The target is a MarR regulatory protein from Mycolicibacterium brisbanense.

Target sequence: MGASVEVVGPLLDYLARRLRAELEAELMPLGLKARHMIALTVLREFGERGQSDLGHALGVDATTTVALLNDLESLRLVERRHSPQDRRRHTVVITAAERRLQDCEAIVASLECRMFDIDTGQRSQLRALSVQCAAGAADGPQAPMVTPLAGTPN

Starting nanobody, numbered sequentially along its chain: QVQLQESGGGLVQAGGSLRLSCAASGNTFGILNSGWYRQAPGKERELVAGITSGGIALYADSVKGRFTISRDNAKNTVYLQMNSLKPEDTAVYYCAVSLSGWGFFRPAWDYWGQGTQVTVSS

Co-folded model of the target and the binder:
């Protein structure tokens, strides 16, 4: 019997798209995208770094990195400076971005509460199930773990 | 679920070295980003090193050139090699992992270890 089961895929797809759309809408008044938020977090937490190193940490190519940094520089949240070791290379420095990052953190927290109007126990269960499902995707005979994909640049 | 166990902490003289290990067990498939945090008495927990799914290592300015993060995927273990230790490196060190690309954004860390004490005497 190819009996119909209650599928969760379409619901998860809907929730993921809604989450992305809501985050984008909430970040837009700040002039930011999620990738900007993550870039600023890396710079705050790990300090200044080479432009190419930042791009690699974000998993984006050089063209995308330049565009992202142009946006952040126009918002005066970062500066690009010539590297002391090689003046043809740039070092990216975070500037007055702490308030902007706090706003991003508040947006993420608020969005989490609005989209997942469930109690703490249910939230913990949803998180645990989501992690379990993410891990189970390669649950085949000696299936490659995500680790091989994680060790490959992309 | 994932369990993280830190080890390798202890007492060491200033200028010395320690290697911390963070062994992951359980459903470790899907771990993308890992990080080491530390918390000194009376201070907030701070991220000192992180490693991405692509193997890119990132360091806080206070430890650059002295600490090295690495990962052994076959053992599901992340290491923090700490050289040229200073008394200000004294803290409880915690590892954390993320199943998402937002692992360095604090709300996105999925699992935390219980911590291992590092004490650097002068």
């Amino acid at each position: 019997m190819g009996a119909s089961v209650e599928v969760v895929g379409p619901l998860l797809d809907y929730l993921a798209r809604r989450l992305r759309a809501e985050l984008e809408a909430e970040l837009m008044p700040l002039g930011l995208k999620a990738r900007h938020m993550i870039a600023l977090t890396v710079l705050r937490e790990f300090g200044e770094r080479g432009q190419s190193d930042l791009g690699h940490a974000l998993g984006v190519d050089a063209t995308t990195t330049v565009a992202l940094l142009n946006d952040l520089e126009s918002l005066r949240l970062v500066e690009r400076r010539h590297s002391p070791q090689d003046r043809r290379r740039h070092t990216v420095v975070i500037t007055a971005a702490e308030r902007r990052l706090q706003d991003c953190e508040a947006i993420v927290a608020s969005l989490e509460c609005r989209m997942f109007d469930i109690d703490t126990g249910q939230r913990s269960q949803l998180r645990a199930l989501s992690v379990q499902c993410a891990a189970g995707a390669a649950d085949g005979p000696q299936a490659p773990m995500v680790t091989p994909l994680a060790g490959t640049p992309n | 679920q994932v369990q993280l166990q830190e080890s390798g902490g202890g007492l060491v003289q200033a200028g010395g070295s320690l290697r911390l290990s963070c062994a992951a067990s359980g459903n470790t498939f899907g771990i993308l980003n890992s990080g080491w945090y530390r918390q000194a008495p009376g201070k907030e927990r701070e991220l000192v090193a992180g490693i991405t799914s692509g193997g890119i290592a990132l360091y806080a300015d206070s430890v650059k050139g002295r600490f090295t993060i690495s990962r052994d995927n076959a053992k599901n273990t992340v290491y923090l090699q700490m050289n040229s230790l200073k008394p200000e490196d004294t803290a409880v060190y915690y590892c954390a992992v993320s199943l998402s690309g937002w692992g360095f954004f604090r709300p996105a860390w999925d699992y935390w270890g219980q911590g291992t004490q590092v004490t650097v005497s002068s």

All structures here are computer models, and the effects on binding are predicted from them rather than measured.

## Variant 1

Q: The binder's Pro107, in CDR3, has no stable contact with the target. What does P107L do?

A: Predicted affinity increases, and this becomes the parent sequence. Leu107 rests against target Val108, although binder Phe105 loses target Thr41. Leucine probably reaches a nonpolar patch that the compact proline ring cannot.

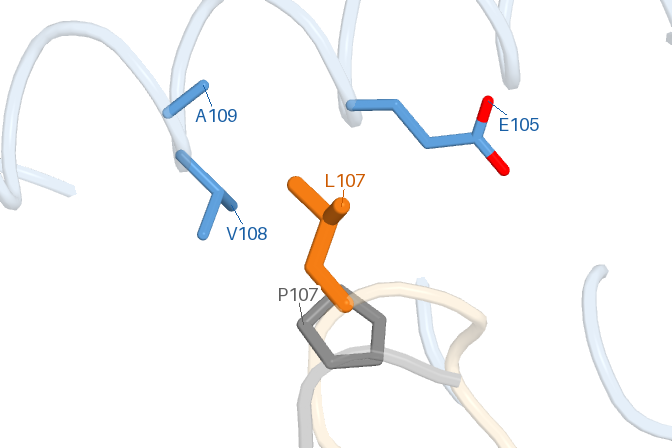
P107L near target Glu105, Val108 and Ala109, with the old side chain gray, the new one orange and target residues blue. The close-ups each come from a single predicted structure, whose polar contacts are dashed; the text goes by what most predictions agree on, which may be fewer bonds.

## Variant 2

Q: Binder Gly30 in CDR1 grazes target Ala134 and Ala135, while Tyr111 in CDR3 brushes target Arg127. How does G30S with Y111I fare?

A: It ranks better, and both mutations are kept. Ile111 packs against target Val131, Ser30 has no lasting contact, and binder Asp110 loses its salt bridge to target Arg127. The hydrophobic packing may explain the gain, but neither mutation is tested alone.

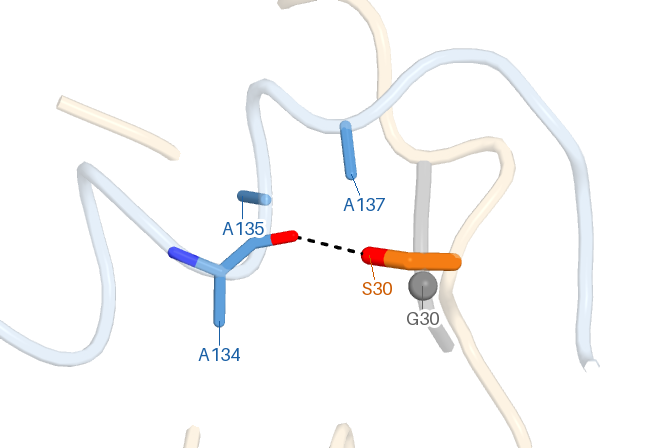
G30S near target Ala134, Ala135 and Ala137, with the old binder overlaid on the new pose.

## Variant 3

Q: Binder Gly54 in CDR2 has no regular partner, and Leu99 in CDR3 lies against target Val131, Ala134 and Ala135. What follows from G54R with L99W?

A: The pair is expected to help and joins the parent sequence. Trp99 keeps leucine's partners, Arg54 skims target Gly59 and Gln142, and binder Thr28 gains packing against target Ala138. The broad indole may cover the nonpolar helix face more fully, though the two mutations' effects cannot be separated.

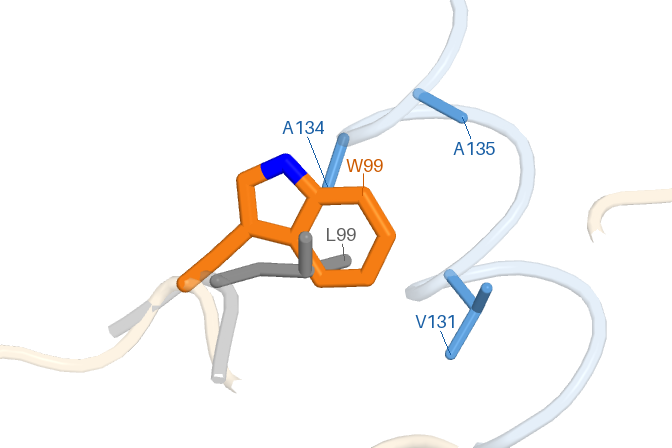
L99W beside target Val131, Ala134 and Ala135.

## Variant 4

Q: Binder Leu58 in CDR2 contacts target Phe46 and Ala57, and binder Trp99 covers target Val131, Ala134 and Ala135. What happens with L58Y and W99I?

A: The variant ranks far worse and is dropped. It cannot be placed reliably on the target, so crowding by tyrosine and reduced coverage by isoleucine are only possibilities.

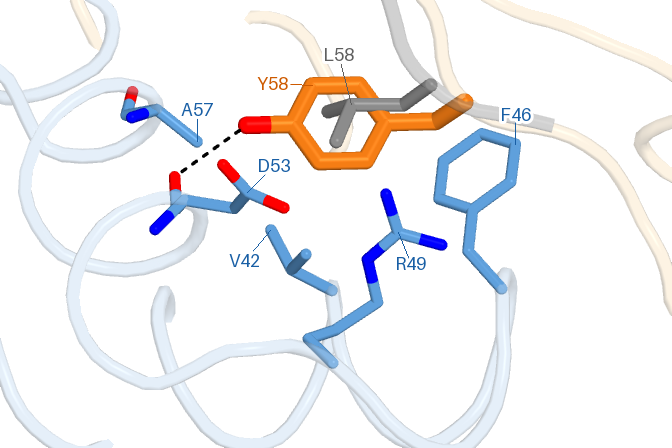
L58Y with target Val42, Phe46, Arg49 and Ala57.

## Variant 5

Q: Binder Thr28 in CDR1 touches target Ala138 and hydrogen-bonds to its backbone. Phe105 in CDR3 sits among target Met37, Ile38, Cys104, Glu105 and Val108. How does T28V with F105M compare?

A: Predicted affinity decreases, so the parent sequence stays. Val28 makes no stable contact, and Met105 reaches only target Met37 and Thr41. Binder Trp102 also loses target Met37, and binder Arg106 its salt bridge to target Glu105. Removing the hydroxyl, the aromatic ring or both could be responsible.

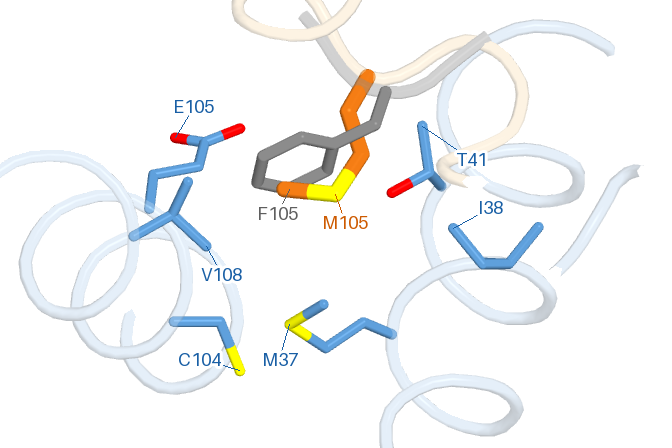
F105M among target Met37, Ile38, Thr41, Cys104, Glu105 and Val108.

## Variant 6

Q: Binder Asn27 in CDR1 lightly touches target Ala138, and Phe104 in CDR3 meets target Phe46 and Met145. What do N27E and F104Y do together?

A: They are predicted to be very harmful and are discarded. No dependable binding arrangement emerges. The new charge or a hydroxyl in nonpolar surroundings might be costly, but the cause is unresolved.

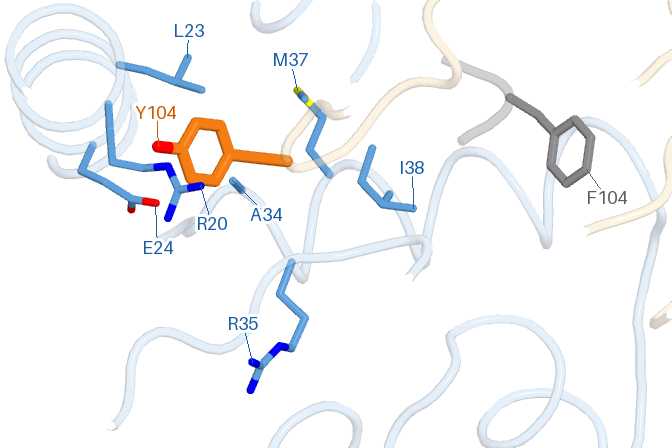
F104Y overlaid on the parent's pose, near target Leu23, Ala34, Met37 and Ile38.

## Variant 7

Q: Binder Gly103 in CDR3 makes no consistent target contact. What is the effect of G103Y?

A: Predicted affinity decreases sharply, and glycine stays. The binder's placement becomes uncertain. Perhaps the loop needs glycine's backbone freedom, or lacks room for a side chain here.

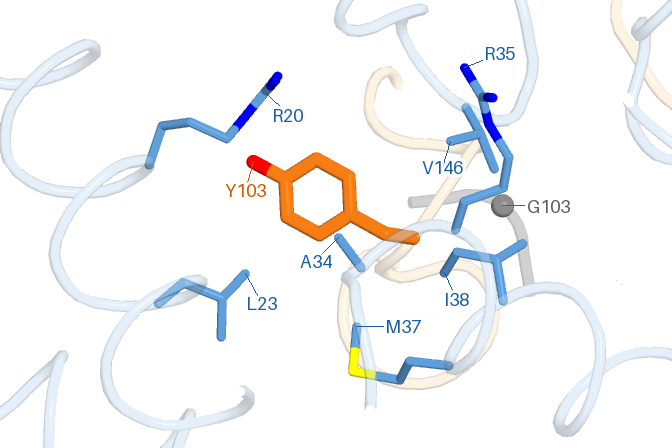
G103Y overlaid on the parent's pose, near target Leu23, Met37, Ile38 and Val146.

## Variant 8

Q: Binder Arg54 in CDR2 just reaches target Gly59 and Gln142. How does R54Y rank?

A: It ranks worse and is not kept. Tyr54 packs against target Gly59 and binder Trp102 gains target Leu149, but binder Thr28 loses its packing against target Ala138. That loss may outweigh the new contacts.

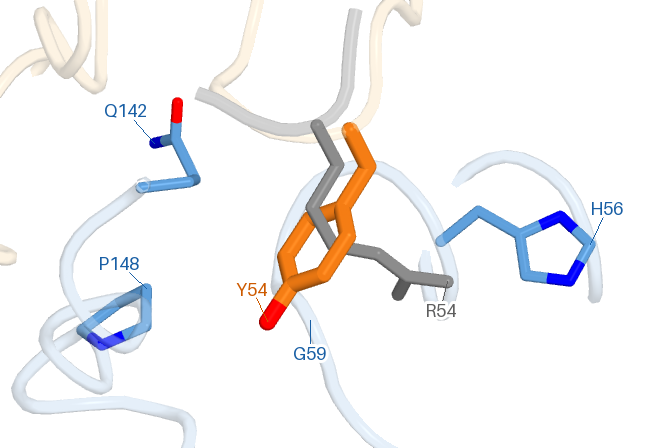
R54Y near target His56, Gly59, Gln142 and Pro148.

## Variant 9

Q: Binder Asp110 in CDR3 hydrogen-bonds through its backbone to target Arg127. What does D110G change?

A: It is expected to hurt greatly, so aspartate remains. The backbone bond survives, but binder Thr28 and Phe105 lose packing against target Ala138 and Cys104, respectively. Binder Leu107 trades target Glu105 for Ala109. These scattered changes suggest that glycine loosens the loop.

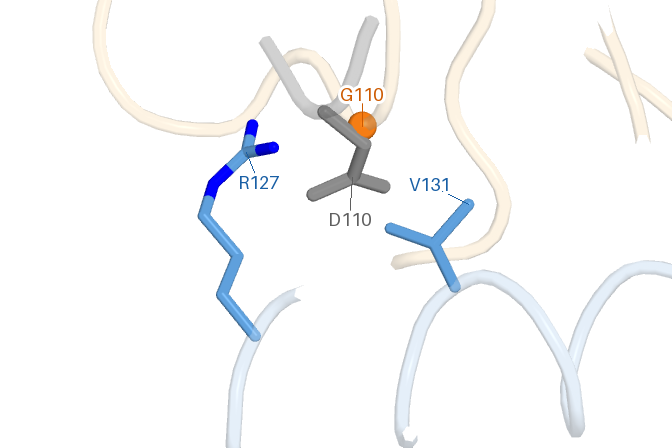
D110G beside target Arg127 and Val131.

## Variant 10

Q: Binder Leu58 rests against target Phe46 and Ala57, and the backbone of binder Asp110 bonds to target Arg127. What about L58F with D110G?

A: This combination ranks far worse and is set aside, with no trustworthy model of its contacts. D110G alone is already strongly unfavorable, so the effect of Phe58 is unclear.

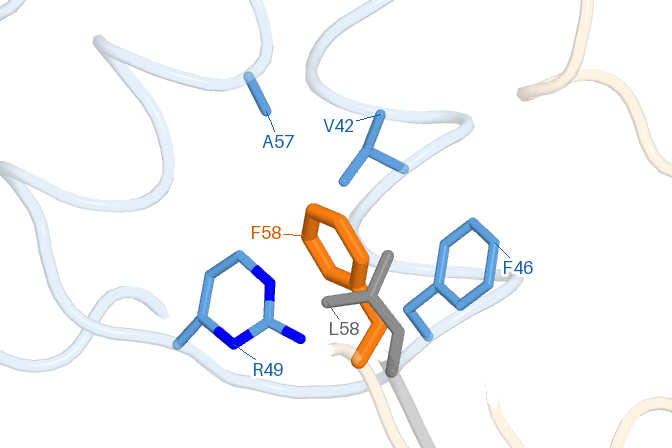
L58F with target Val42, Phe46, Arg49 and Ala57.

## Variant 11

Q: In the binder's CDR2, Ser53 hydrogen-bonds to the backbone of target Ala143, and Arg54 grazes target Gly59 and Gln142. How does S53H with R54Y perform?

A: The pair is predicted to be harmless, ranking about level with the parent sequence, which is retained. His53 packs against target Met145, while Tyr54 has no stable partner. Target Leu149 gains a backbone-to-backbone hydrogen bond with binder Gly101 and contact with binder Trp102. Since R54Y alone ranks worse, His53 appears to compensate.

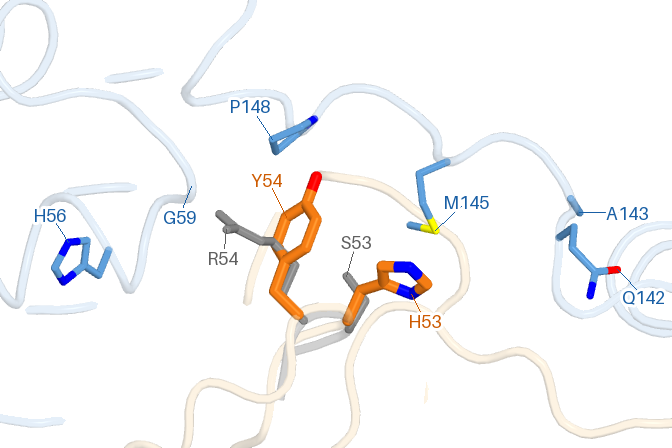
S53H and R54Y near target Gly59, Gln142, Ala143 and Met145.

## Variant 12

Q: Also in CDR2, binder Gly50 brushes target Phe46, and binder Thr52 lies against target Met145. What comes of G50A with T52Y?

A: A large decrease in predicted affinity leaves the parent sequence unchanged. Ala50 meets target Phe46 and Tyr52 meets target Ala57, but the binder shifts. Its Thr28 and Phe105 lose packing against target Ala138 and Cys104, and its framework Lys64 loses a hydrogen bond to the backbone of target Phe46. The added bulk probably displaces the binder.

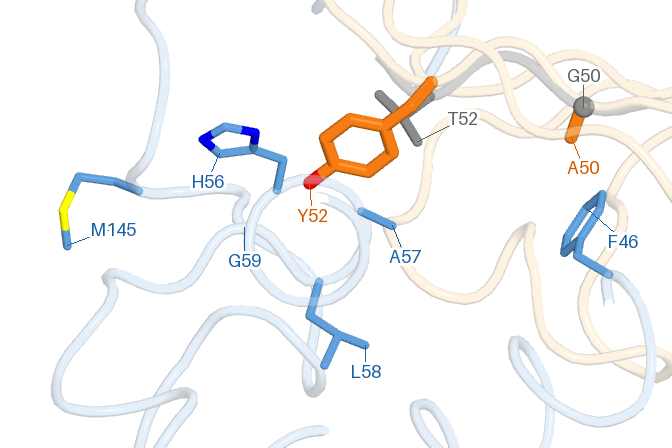
G50A and T52Y near target Phe46, Ala57 and Met145.

## Variant 13

Q: Binder Gly103 lies between two aromatic CDR3 residues, without a regular target partner. How does G103S fare?

A: It is predicted to be very harmful and is not adopted. The model finds no convincing placement. That serine fares poorly as well as tyrosine suggests a backbone shape or tight space suited to glycine.

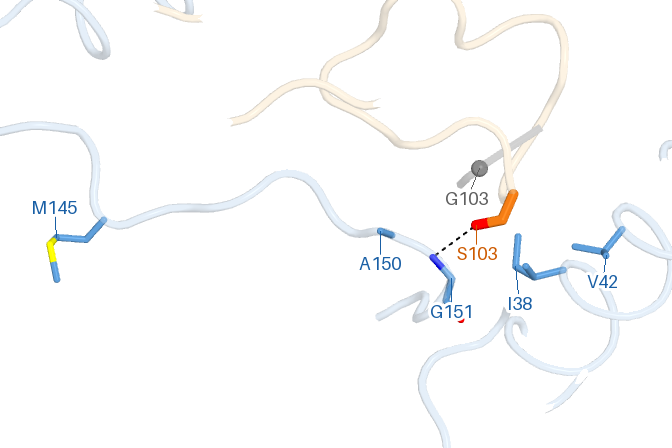
G103S near target Ile38, Val42 and Met145.

## Variant 14

Q: Binder Thr28 in CDR1 both packs against target Ala138 and bonds to its backbone. What does T28D do?

A: The variant ranks far worse, so threonine stays. Asp28 keeps neither interaction, and binder Phe105 loses target Cys104. Aspartate lacks threonine's methyl and hydroxyl groups, and its charge likely favors water over this site.

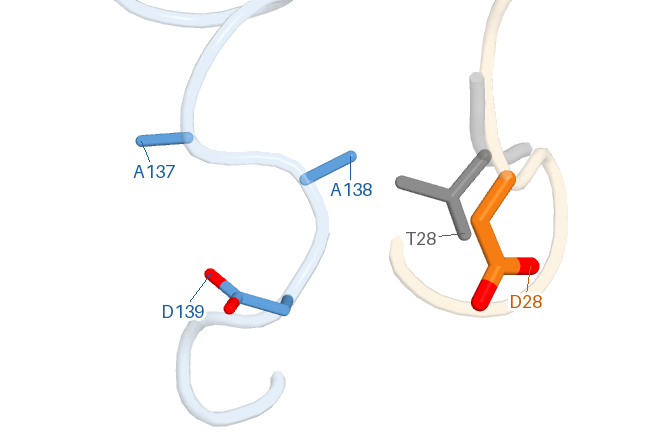
T28D beside target Ala137, Ala138 and Asp139.

## Variant 15

Q: Binder Ser53 bonds to the backbone of target Ala143, and binder Trp99 lies across target Val131, Ala134 and Ala135. What results from S53Y with W99E?

A: These mutations are expected to hurt severely, and neither is kept. No reliable complex emerges. Placing a charge against a nonpolar helix face is a plausible cause, though Tyr53 may contribute.

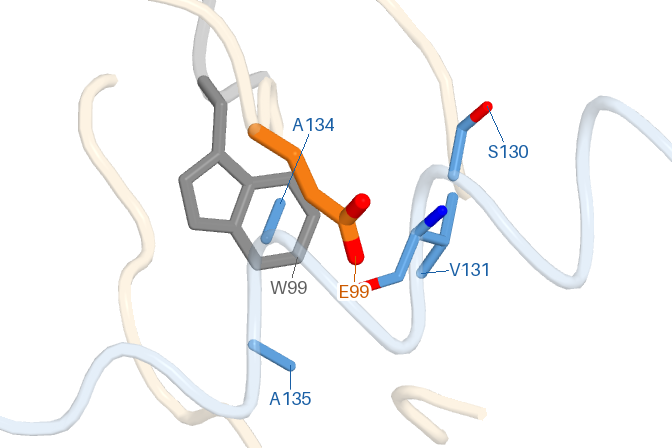
W99E overlaid on the parent's pose, beside target Val131, Ala134 and Ala135.

## What the predictions favor

The best design is variant 3, which carries G30S, G54R, L99W, P107L and Y111I. It ranks far better than the start, and its interface is predicted with confidence.

Final sequence: QVQLQESGGGLVQAGGSLRLSCAASGNTFSILNSGWYRQAPGKERELVAGITSRGIALYADSVKGRFTISRDNAKNTVYLQMNSLKPEDTAVYYCAVSWSGWGFFRLAWDIWGQGTQVTVSS

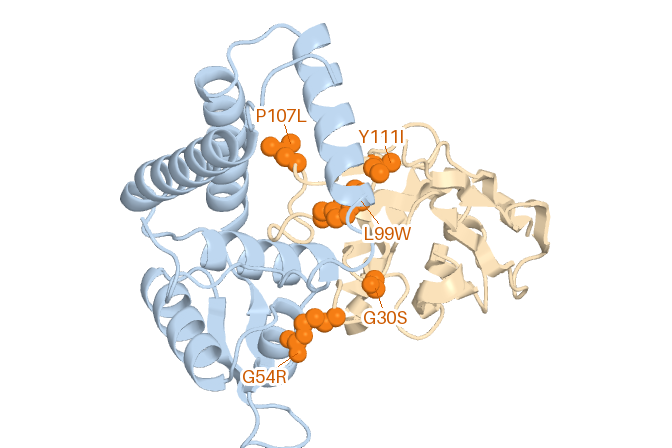
The final complex, with the target pale blue, the binder pale orange and side chains that differ from the start as orange spheres.

The predictions favor a largely hydrophobic CDR3. Binder Trp99 and Ile111 cover the target helix around Val131, while binder Trp102, Phe105 and Leu107 gather around target Val108. Among the retained mutations, only P107L shows its predicted benefit in isolation. Binder Leu47, Leu58 and Phe104 form another nonpolar cluster at target Phe46.

Around this packing, the favored design has small hydroxyl side chains, Thr28 and Ser53, bonding to the target's backbone, and Arg106 pairing with target Glu105. Binder Gly103 and Asp110 are best preserved, probably for loop shape, and arginine is preferred to tyrosine at binder position 54 when Ser53 is present.

In the binder, the predictions argue against aspartate at 28, a side chain at 103 and glycine at 110. With less certainty, because the mutations come in pairs, they also disfavor extra bulk at 50 and 52, aromatic rings at 58, and replacing Trp99, Phe104 or Phe105.